# Side-chain replacements in a nanobody against a DUF386 protein

The target was a DUF386 domain-containing protein from the bacterium Carboxylicivirga. The site was an exposed beta strand and the surface around it, and the binder was a 124-residue nanobody.

Target sequence: MAIIGTLSTIKDQANNTLFQKAINYLSTTDLDSIFEKVSTNKTVEVEIDGRDSFAIFQTYETKPIAEANMEGHKKYIDIQYIHSGVEQILVAPNSRIIKEGEYDKDKDLHFSKVADYSNFRMNTGMACILYPEDLHAPCISIDAPTKVEKIVIKVAIK

Starting nanobody: QLQLVESGGGLVQAGGSLRLSCTASGRTLTMGWFRQGPGKEREFVASINFFGGNTYYADSVKGRFTISRDNAKNTLYLQMNSLKSEDTAVYYCAKIAIVIIDDSGLTGYGIDVWGKGTRVTVSS

Folding the sequences together gives this model.
């Protein structure tokens, strides 16, 4: 089940969970300093806790909903945090899959077609937690393409 | 404290092959090989994340060197083929805590732990 909210609201719910280190990282790190090294064609990956959690810093222009591609993961939970900008994320449970693509075990990634989905607005300072059952298409424009700075933290389930 | 121990260095003729190993005392996410030739600065050679699918190579070694890992043994490998005299260096295993990546590959890194190094000498 996807969880969407502000970072502070998510933090209150993360205590005594496997997300605690990831949420603490977002709360305590000088994120602006790291984003100085990030550009459209340049990402930064940071280890938080060995293989159990790591962060991917990225920036991009949002894309139209017609280009949306529903992705899913099997080994990791996504925590997607909007550091600046705004986007939509499309979310659908795996029960809505009508055609599942081939799973790439090296990237922990599959793309699938879904029957329907929900749209969520992600403002600056909001985060979402996406479990393996939560198919998602992030990076979608609200209106026109805009610049987003985002952190995706991967948290291992097992 | 994580410890990294390299092995497999030695003397080899140009055109030959050598395989380096690095055993880590614990689990790691991103690992790499670096080298320092005589009178040169330490330079990046190759990196691999724990998935095994994200590998990056310095231009000078692409097509000749292959990085791999055995996660069950906490061991990192560097297979070096078609060795040249300019590959002569002390090779270091490293735990990479920060990786900066663009379309051309790895462009920056932050190292958490270094190994002690293993010497490779390529003779003509």
């Amino acid at each position: 089940m996807a969880i969407i909210g502000t970072l502070s609201t998510i933090k209150d719910q993360a205590n005594n969970t496997l997300f605690q280190k990831a949420i603490n990282y977002l709360s305590t790190t000088d994120l602006d300093s790291i984003f100085e090294k990030v550009s459209t064609n340049k990402t930064v990956e940071v280890e938080i806790d060995g293989r159990d959690s790591f962060a991917i810093f990225q920036t991009y222009e949002t894309k139209p909903i017609a280009e949306a591609n529903m992705e899913g993961h099997k080994k990791y939970i996504d925590i997607q945090y909007i550091h600046s900008g705004v986007e939509q994320i499309l979310v659908a449970p795996n029960s809505r899959i009508i055609k599942e693509g081939e799973y790439d075990k090296d990237k922990d990634l599959h793309f699938s077609k879904v029957a329907d989905y929900s749209n969520f607005r992600m403002n600056t300072g909001m985060a979402c937690i996406l479990y393996p059952e939560d198919l998602h298409a992030p990076c979608i424009s609200i209106d026109a393409p805009t610049k987003v700075e985002k952190i995706v933290i991967k948290v291992a389930i097992k | 404290q994580l410890q990294l121990v390299e092995s497999g260095g030695g003397l080899v003729q140009a055109g030959g092959s050598l395989r380096l190993s690095c055993t880590a005392s614990g689990r790691t996410l991103t690992m790499g090989w670096f080298r320092q030739g005589p009178g040169k600065e330490r330079e990046f050679v190759a990196s691999i994340n724990f998935f095994g699918g994200n590998t990056y190579y310095a231009d000078s070694v692409k097509g000749r060197f292959t990085i791999s890992r055995d996660n069950a043994k906490n061991t990192l490998y560097l297979q070096m083929n078609s060795l040249k005299s300019e590959d002569t260096a002390v090779y270091y295993c490293a735990k990479i805590a920060i990786v900066i990546i663009d379309d051309s590959g790895l462009t920056g890194y932050g190292i958490d732990v270094w190994g002690k190094g293993t010497r490779v000498t390529v003779s003509s």

In the starting model, the nanobody's third binding loop, CDR3, ran alongside the target strand from Thr43 to Glu47. CDR1 lay by target Arg51 and Phe54, while CDR2 reached toward target Tyr76 and the loop from Asp106 to Asp108. Numbering is sequential along each chain and follows no antibody scheme.

All structures and binding changes here were predicted by computer, and none was measured. Each trial made one replacement in the current lead, the best design up to that point.

Trial 1. Nanobody Gly53, which only grazed target Asp106, was changed to Gln. The variant was predicted to bind far worse than the starting design, and it could not be placed reliably on the target. CDR2 may need glycine's small size or unusual backbone angles here.

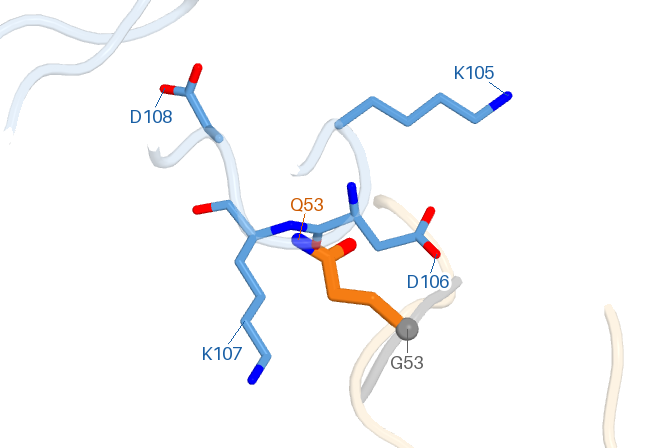
Gly53 to Gln, laid onto the earlier design's pose, with the old residue in gray, the new side chain in orange and target Lys105 to Asp108 in blue. In every panel, a dashed line is a polar contact in that particular model; the description keeps to bonds found in a majority of the models.

Trial 2. Ile98 to Arg altered a CDR3 residue that rested against target Val46. Predicted binding fell sharply, and no trustworthy pose emerged. A long, charged side chain was probably a poor partner for the nonpolar valine.

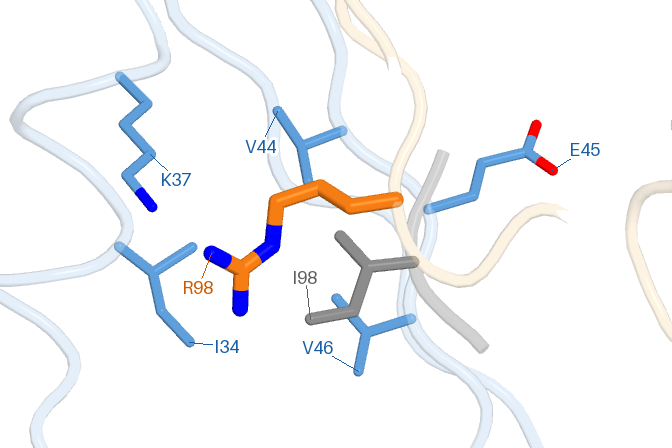
Ile98 to Arg, with target Ile34, Lys37 and Val44 to Val46.

Trial 3. At the base of CDR3, Lys95 to Leu replaced a residue that formed a salt bridge with target Glu47. This design was predicted to bind much worse. Its position on the target was uncertain, but leucine cannot pair with a negative charge, which suggests that the bridge mattered.

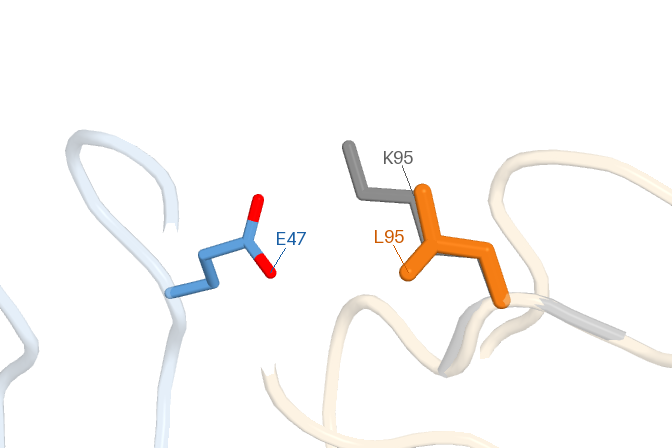
Lys95 to Leu, laid onto the earlier design's pose, with target Glu47.

Trial 4. Val99 to Pro changed the middle of the CDR3 strand, where the backbone hydrogen-bonded to that of target Glu45. The result was a large predicted loss, with no dependable pose. Proline lacks a backbone amide hydrogen and fits poorly within strands, so it likely disrupted the pairing.

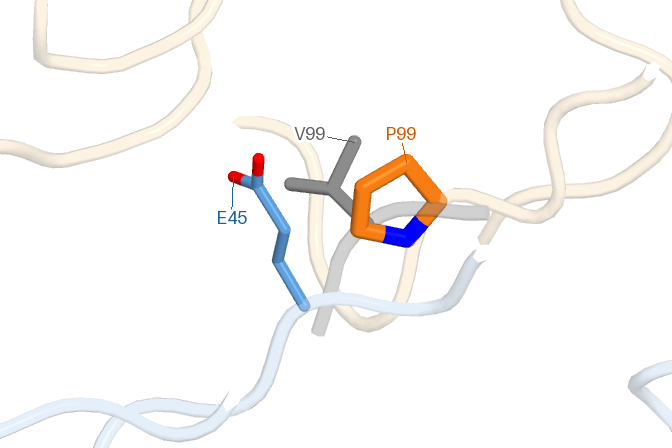
Val99 to Pro, with target Glu45.

Trial 5. Val99 to Ser changed the same nanobody residue, the backbone partner of target Glu45. This variant was predicted to bind far better and became the current lead. The backbone bond stayed, while contacts shifted elsewhere. Nanobody Leu29 now touched target Arg51, nanobody Phe51 traded target Asp106 for Lys107, and nanobody Gly52 gained a backbone hydrogen bond to target Asp106. Nanobody Phe50 lost contact with target Tyr76. A small polar side chain may have let the loops settle more comfortably on this charged surface.

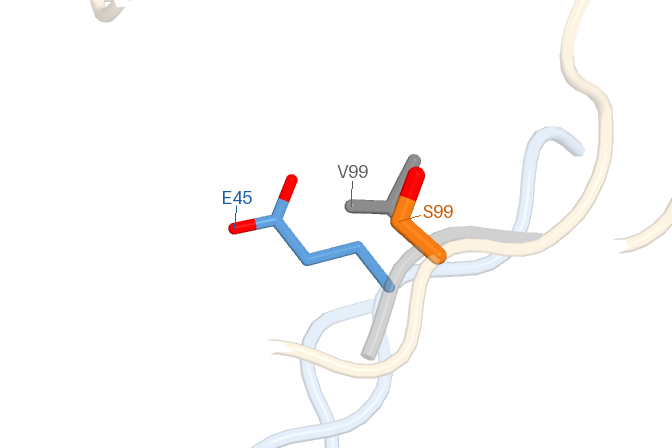
Val99 to Ser, with target Glu45.

Trial 6. In CDR1, Leu29 to Arg replaced a side chain lying against target Glu47, Arg51 and Phe54. Compared with the Ser99 lead, it was predicted to bind far worse. The arginine formed a salt bridge with target Glu45 and touched Gly50, Arg51 and Phe54, but nanobody Phe51 lost its packing against target Phe54, Lys107 and Asp108. The new charge pair apparently could not make up for disturbing that neighbor.

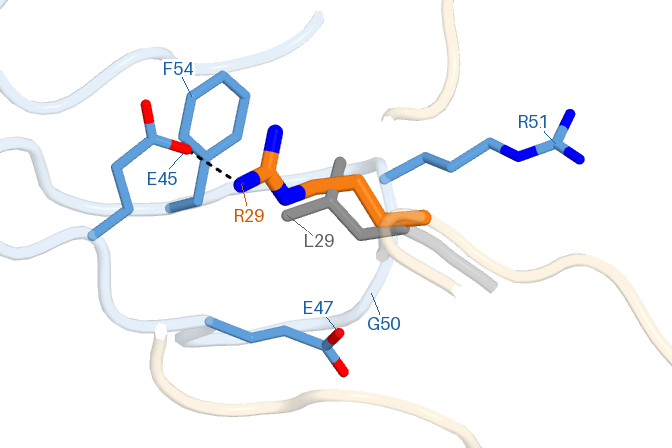
Leu29 to Arg, with target Glu45, Glu47, Gly50, Arg51 and Phe54.

Trial 7. Arg27 to Tyr altered a CDR1 residue that leaned on target Arg51, although both were positively charged. Binding was predicted to be worse. The tyrosine only brushed Arg51, so the lost packing may have cost more than removing the repulsion gained.

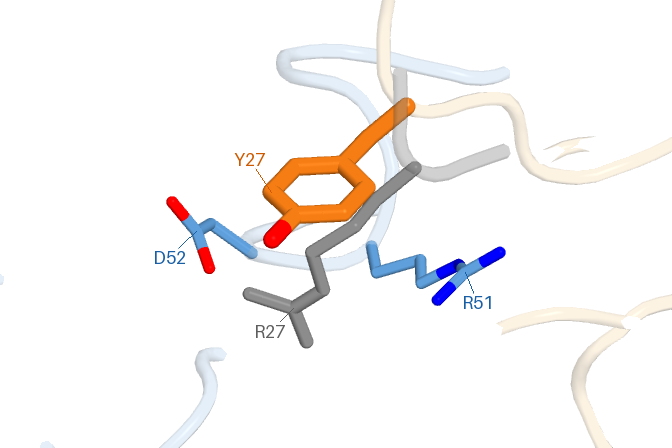
Arg27 to Tyr, with target Arg51 and Asp52.

Trial 8. Ile96 to Arg changed a CDR3 residue with no consistent target contact. The variant was predicted to bind much worse, and its pose was unreliable. Interface contacts did not explain this, though the isoleucine may have supported the loop's own shape.

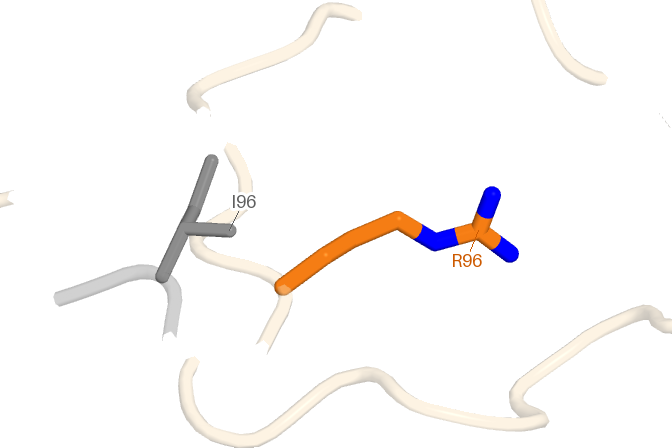
Ile96 to Arg, with no target residue near enough to draw.

Trial 9. Nanobody Ile101, which made a backbone hydrogen bond with target Thr43 and lay against Glu45, was changed to Asn. Predicted binding dropped steeply. The asparagine kept no lasting contact with the target. It favors strands less than isoleucine does and offers less nonpolar surface, so this end of the pairing may have frayed.

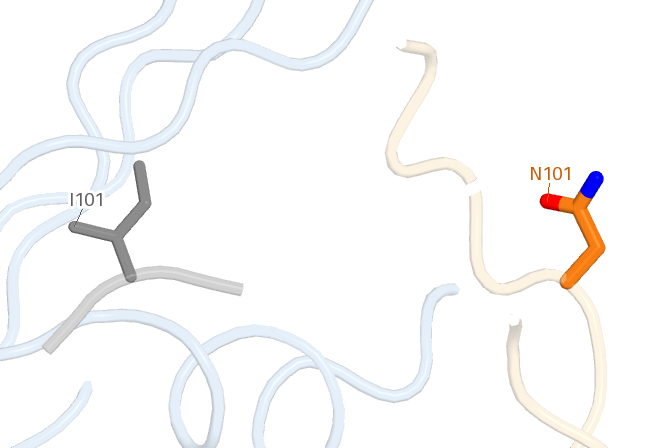
Ile101 to Asn, with the old binder laid onto the new pose and no target residue near enough to draw.

Trial 10. Leu29 to Lys returned to the CDR1 side chain touching target Glu47, Arg51 and Phe54. It was predicted to bind worse than the current lead. Lysine kept those contacts and added a salt bridge to target Glu45, while nanobody Arg27 gained one to target Asp52. As with arginine, however, nanobody Phe51 came away from target Phe54, Lys107 and Asp108, which probably outweighed the gains.

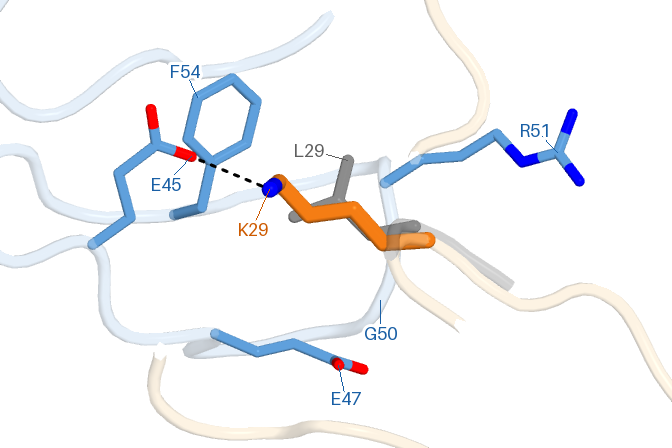
Leu29 to Lys, with target Glu45, Glu47, Gly50, Arg51 and Phe54.

Trial 11. Ile101 to Arg replaced the CDR3 residue that paired with target Thr43 and rested on Glu45. The prediction was for worse binding. Arginine preserved the backbone bond and made a salt bridge with Glu45, but nanobody Leu29 lost contact with target Arg51. Isoleucine's branched, strand-favoring shape seemed more useful here than a complementary charge.

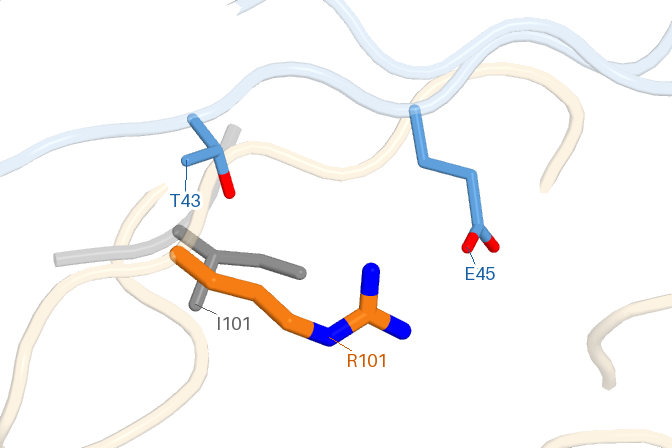
Ile101 to Arg, with target Thr43 and Glu45.

Trial 12. Ala97 to Val enlarged a CDR3 residue whose backbone hydrogen-bonded to that of target Glu47. Predicted to bind better, this design became the current lead, carrying both Val97 and Ser99. Valine kept the bond and also packed against Glu47. The added contact and valine's preference for strands could both have helped.

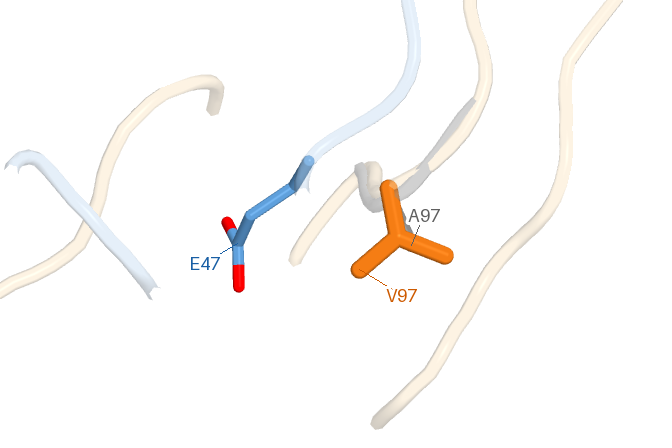
Ala97 to Val, with target Glu47.

Trial 13. In CDR2, Gly52 to Asn changed a residue that shared a backbone hydrogen bond with target Asp106. The variant was predicted to bind better, and Asn52 joined the current lead. The asparagine itself only skimmed Asp106. Elsewhere, nanobody Arg27 gained a salt bridge to target Asp52, and nanobody Leu29 a backbone hydrogen bond to target Glu47. At target Arg51, nanobody Asn74 took over hydrogen bonding from Asn71, and the like-charged nanobody Arg69 was no longer close. Nanobody Phe51 lost a contact with target Lys154. The benefit probably came from this wider adjustment.

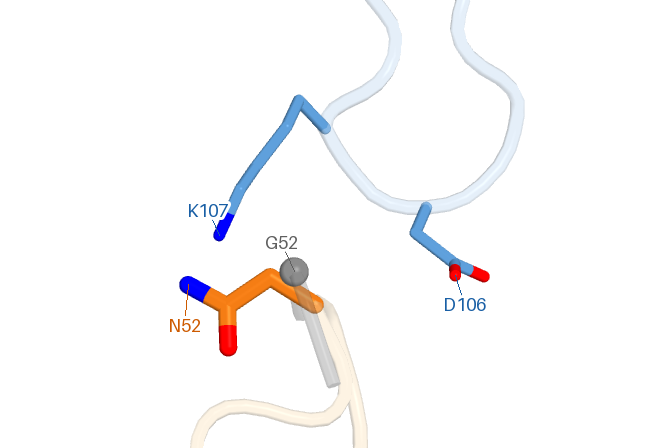
Gly52 to Asn, with target Asp106 and Lys107.

Trial 14. Phe51 to Tyr added a hydroxyl to the CDR2 ring that sat against target Phe54, Tyr76 and Asp108. Predicted binding was about the same, so the current lead kept phenylalanine. Tyrosine touched the same residues, suggesting that the ring did the work.

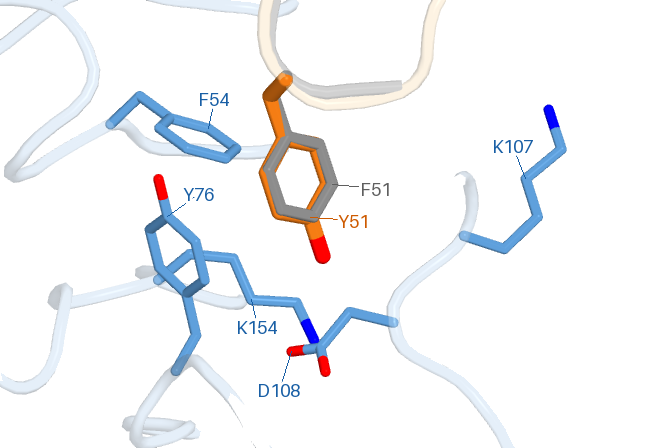
Phe51 to Tyr, with target Phe54, Tyr76, Lys107, Asp108 and Lys154.

Trial 15. Nanobody Leu29, now packed against target Glu47 and Phe54 with a backbone hydrogen bond to Glu47, was changed to His. This version was predicted to bind worse. Histidine kept the same contacts, so they did not explain the loss. Together with the arginine and lysine results, it suggested a preference for a nonpolar side chain beside target Phe54.

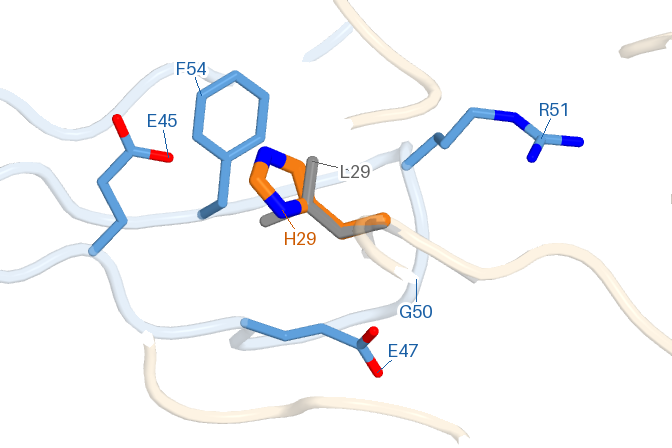
Leu29 to His, with target Glu45, Glu47, Gly50, Arg51 and Phe54.

Trial 16. Ile100 to Val shortened a CDR3 side chain that touched target Lys37, Lys42 and Val44. Predicted binding was essentially unchanged, and isoleucine stayed. Valine still reached Lys42 and Val44, so the contact with Lys37, in a nearby target helix, appeared to add little.

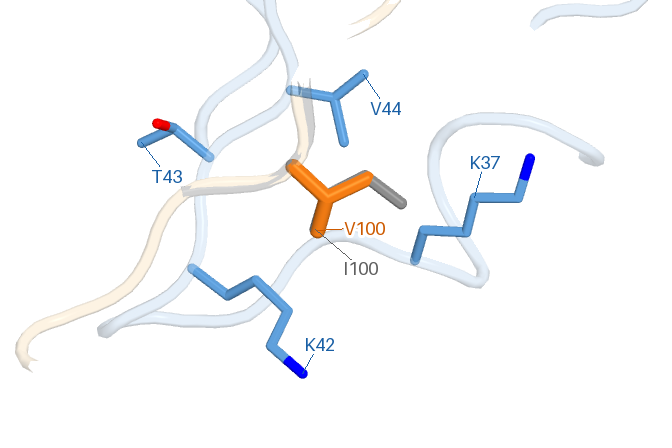
Ile100 to Val, with target Lys37, Lys42, Thr43 and Val44.

Trial 17. Ser99 to Gly removed the side chain from the nanobody residue paired with the backbone of target Glu45. The design was predicted to bind worse. The backbone bond survived, but nanobody Val97 no longer packed against target Glu47, nor nanobody Ile100 against target Val44. Glycine's flexibility may have loosened the strand on both sides.

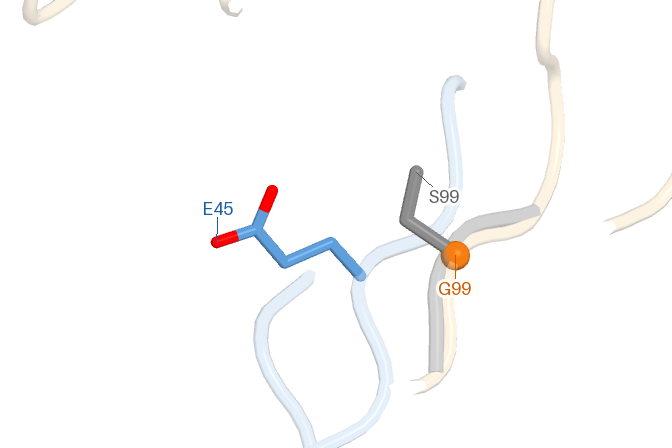
Ser99 to Gly, with target Glu45.

Trial 18. Ser99 to His put a larger polar side chain on the same backbone partner of target Glu45. Binding was predicted to be far worse. Histidine kept the backbone bond and added a hydrogen bond to Glu45, yet nanobody Val97 lost its packing against target Glu47. The ring may have been too bulky for a close fit.

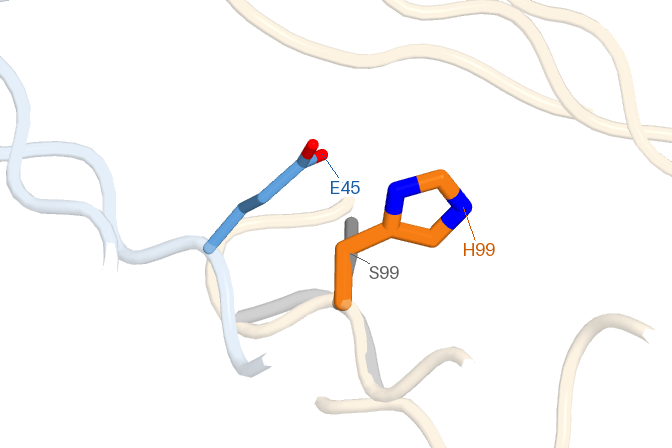
Ser99 to His, with target Glu45.

The best design overall was the lead from trial 13, which combined Val99 to Ser, Ala97 to Val and Gly52 to Asn. It was predicted to bind far better than the starting nanobody, and its interface was modelled with confidence.

Final nanobody: QLQLVESGGGLVQAGGSLRLSCTASGRTLTMGWFRQGPGKEREFVASINFFNGNTYYADSVKGRFTISRDNAKNTLYLQMNSLKSEDTAVYYCAKIVISIIDDSGLTGYGIDVWGKGTRVTVSS

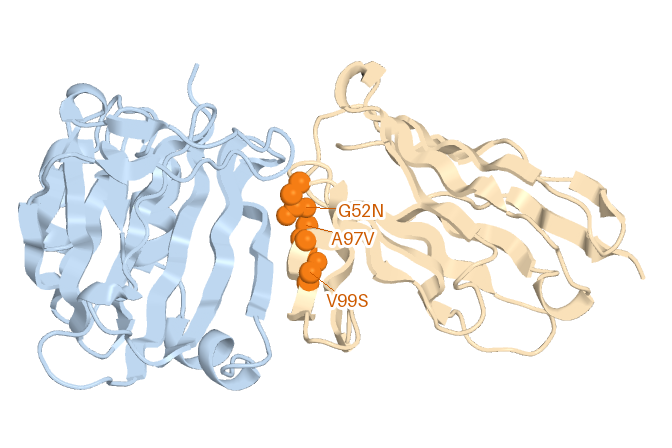
The final complex, with the target in pale blue, the nanobody in pale orange and the changed side chains Asn52, Val97 and Ser99 as orange spheres.

Against this target, the predictions favored a CDR3 that paired with the exposed strand, with nanobody positions 97, 99 and 101 bonded to the backbones of target Glu47, Glu45 and Thr43. Branched nonpolar side chains did best at 97 and 101, while 99 favored small, polar serine over valine, glycine, histidine and proline. Alongside these, the favored design kept Lys95 for target Glu47 and Ile98 for target Val46, and either isoleucine or valine served at 100.

In the other loops, the predictions favored nanobody Leu29 beside target Phe54, an aromatic ring at 51 against target Phe54 and Tyr76, arginine at 27 by target Arg51 and Asp52, and asparagine at 52. They argued against disturbing nanobody Gly53 or Ile96, even though neither made much contact. They also argued against reaching for target Glu45 with a long or bulky polar side chain: every replacement that added a salt bridge or hydrogen bond to it lost packing elsewhere and was predicted to bind worse.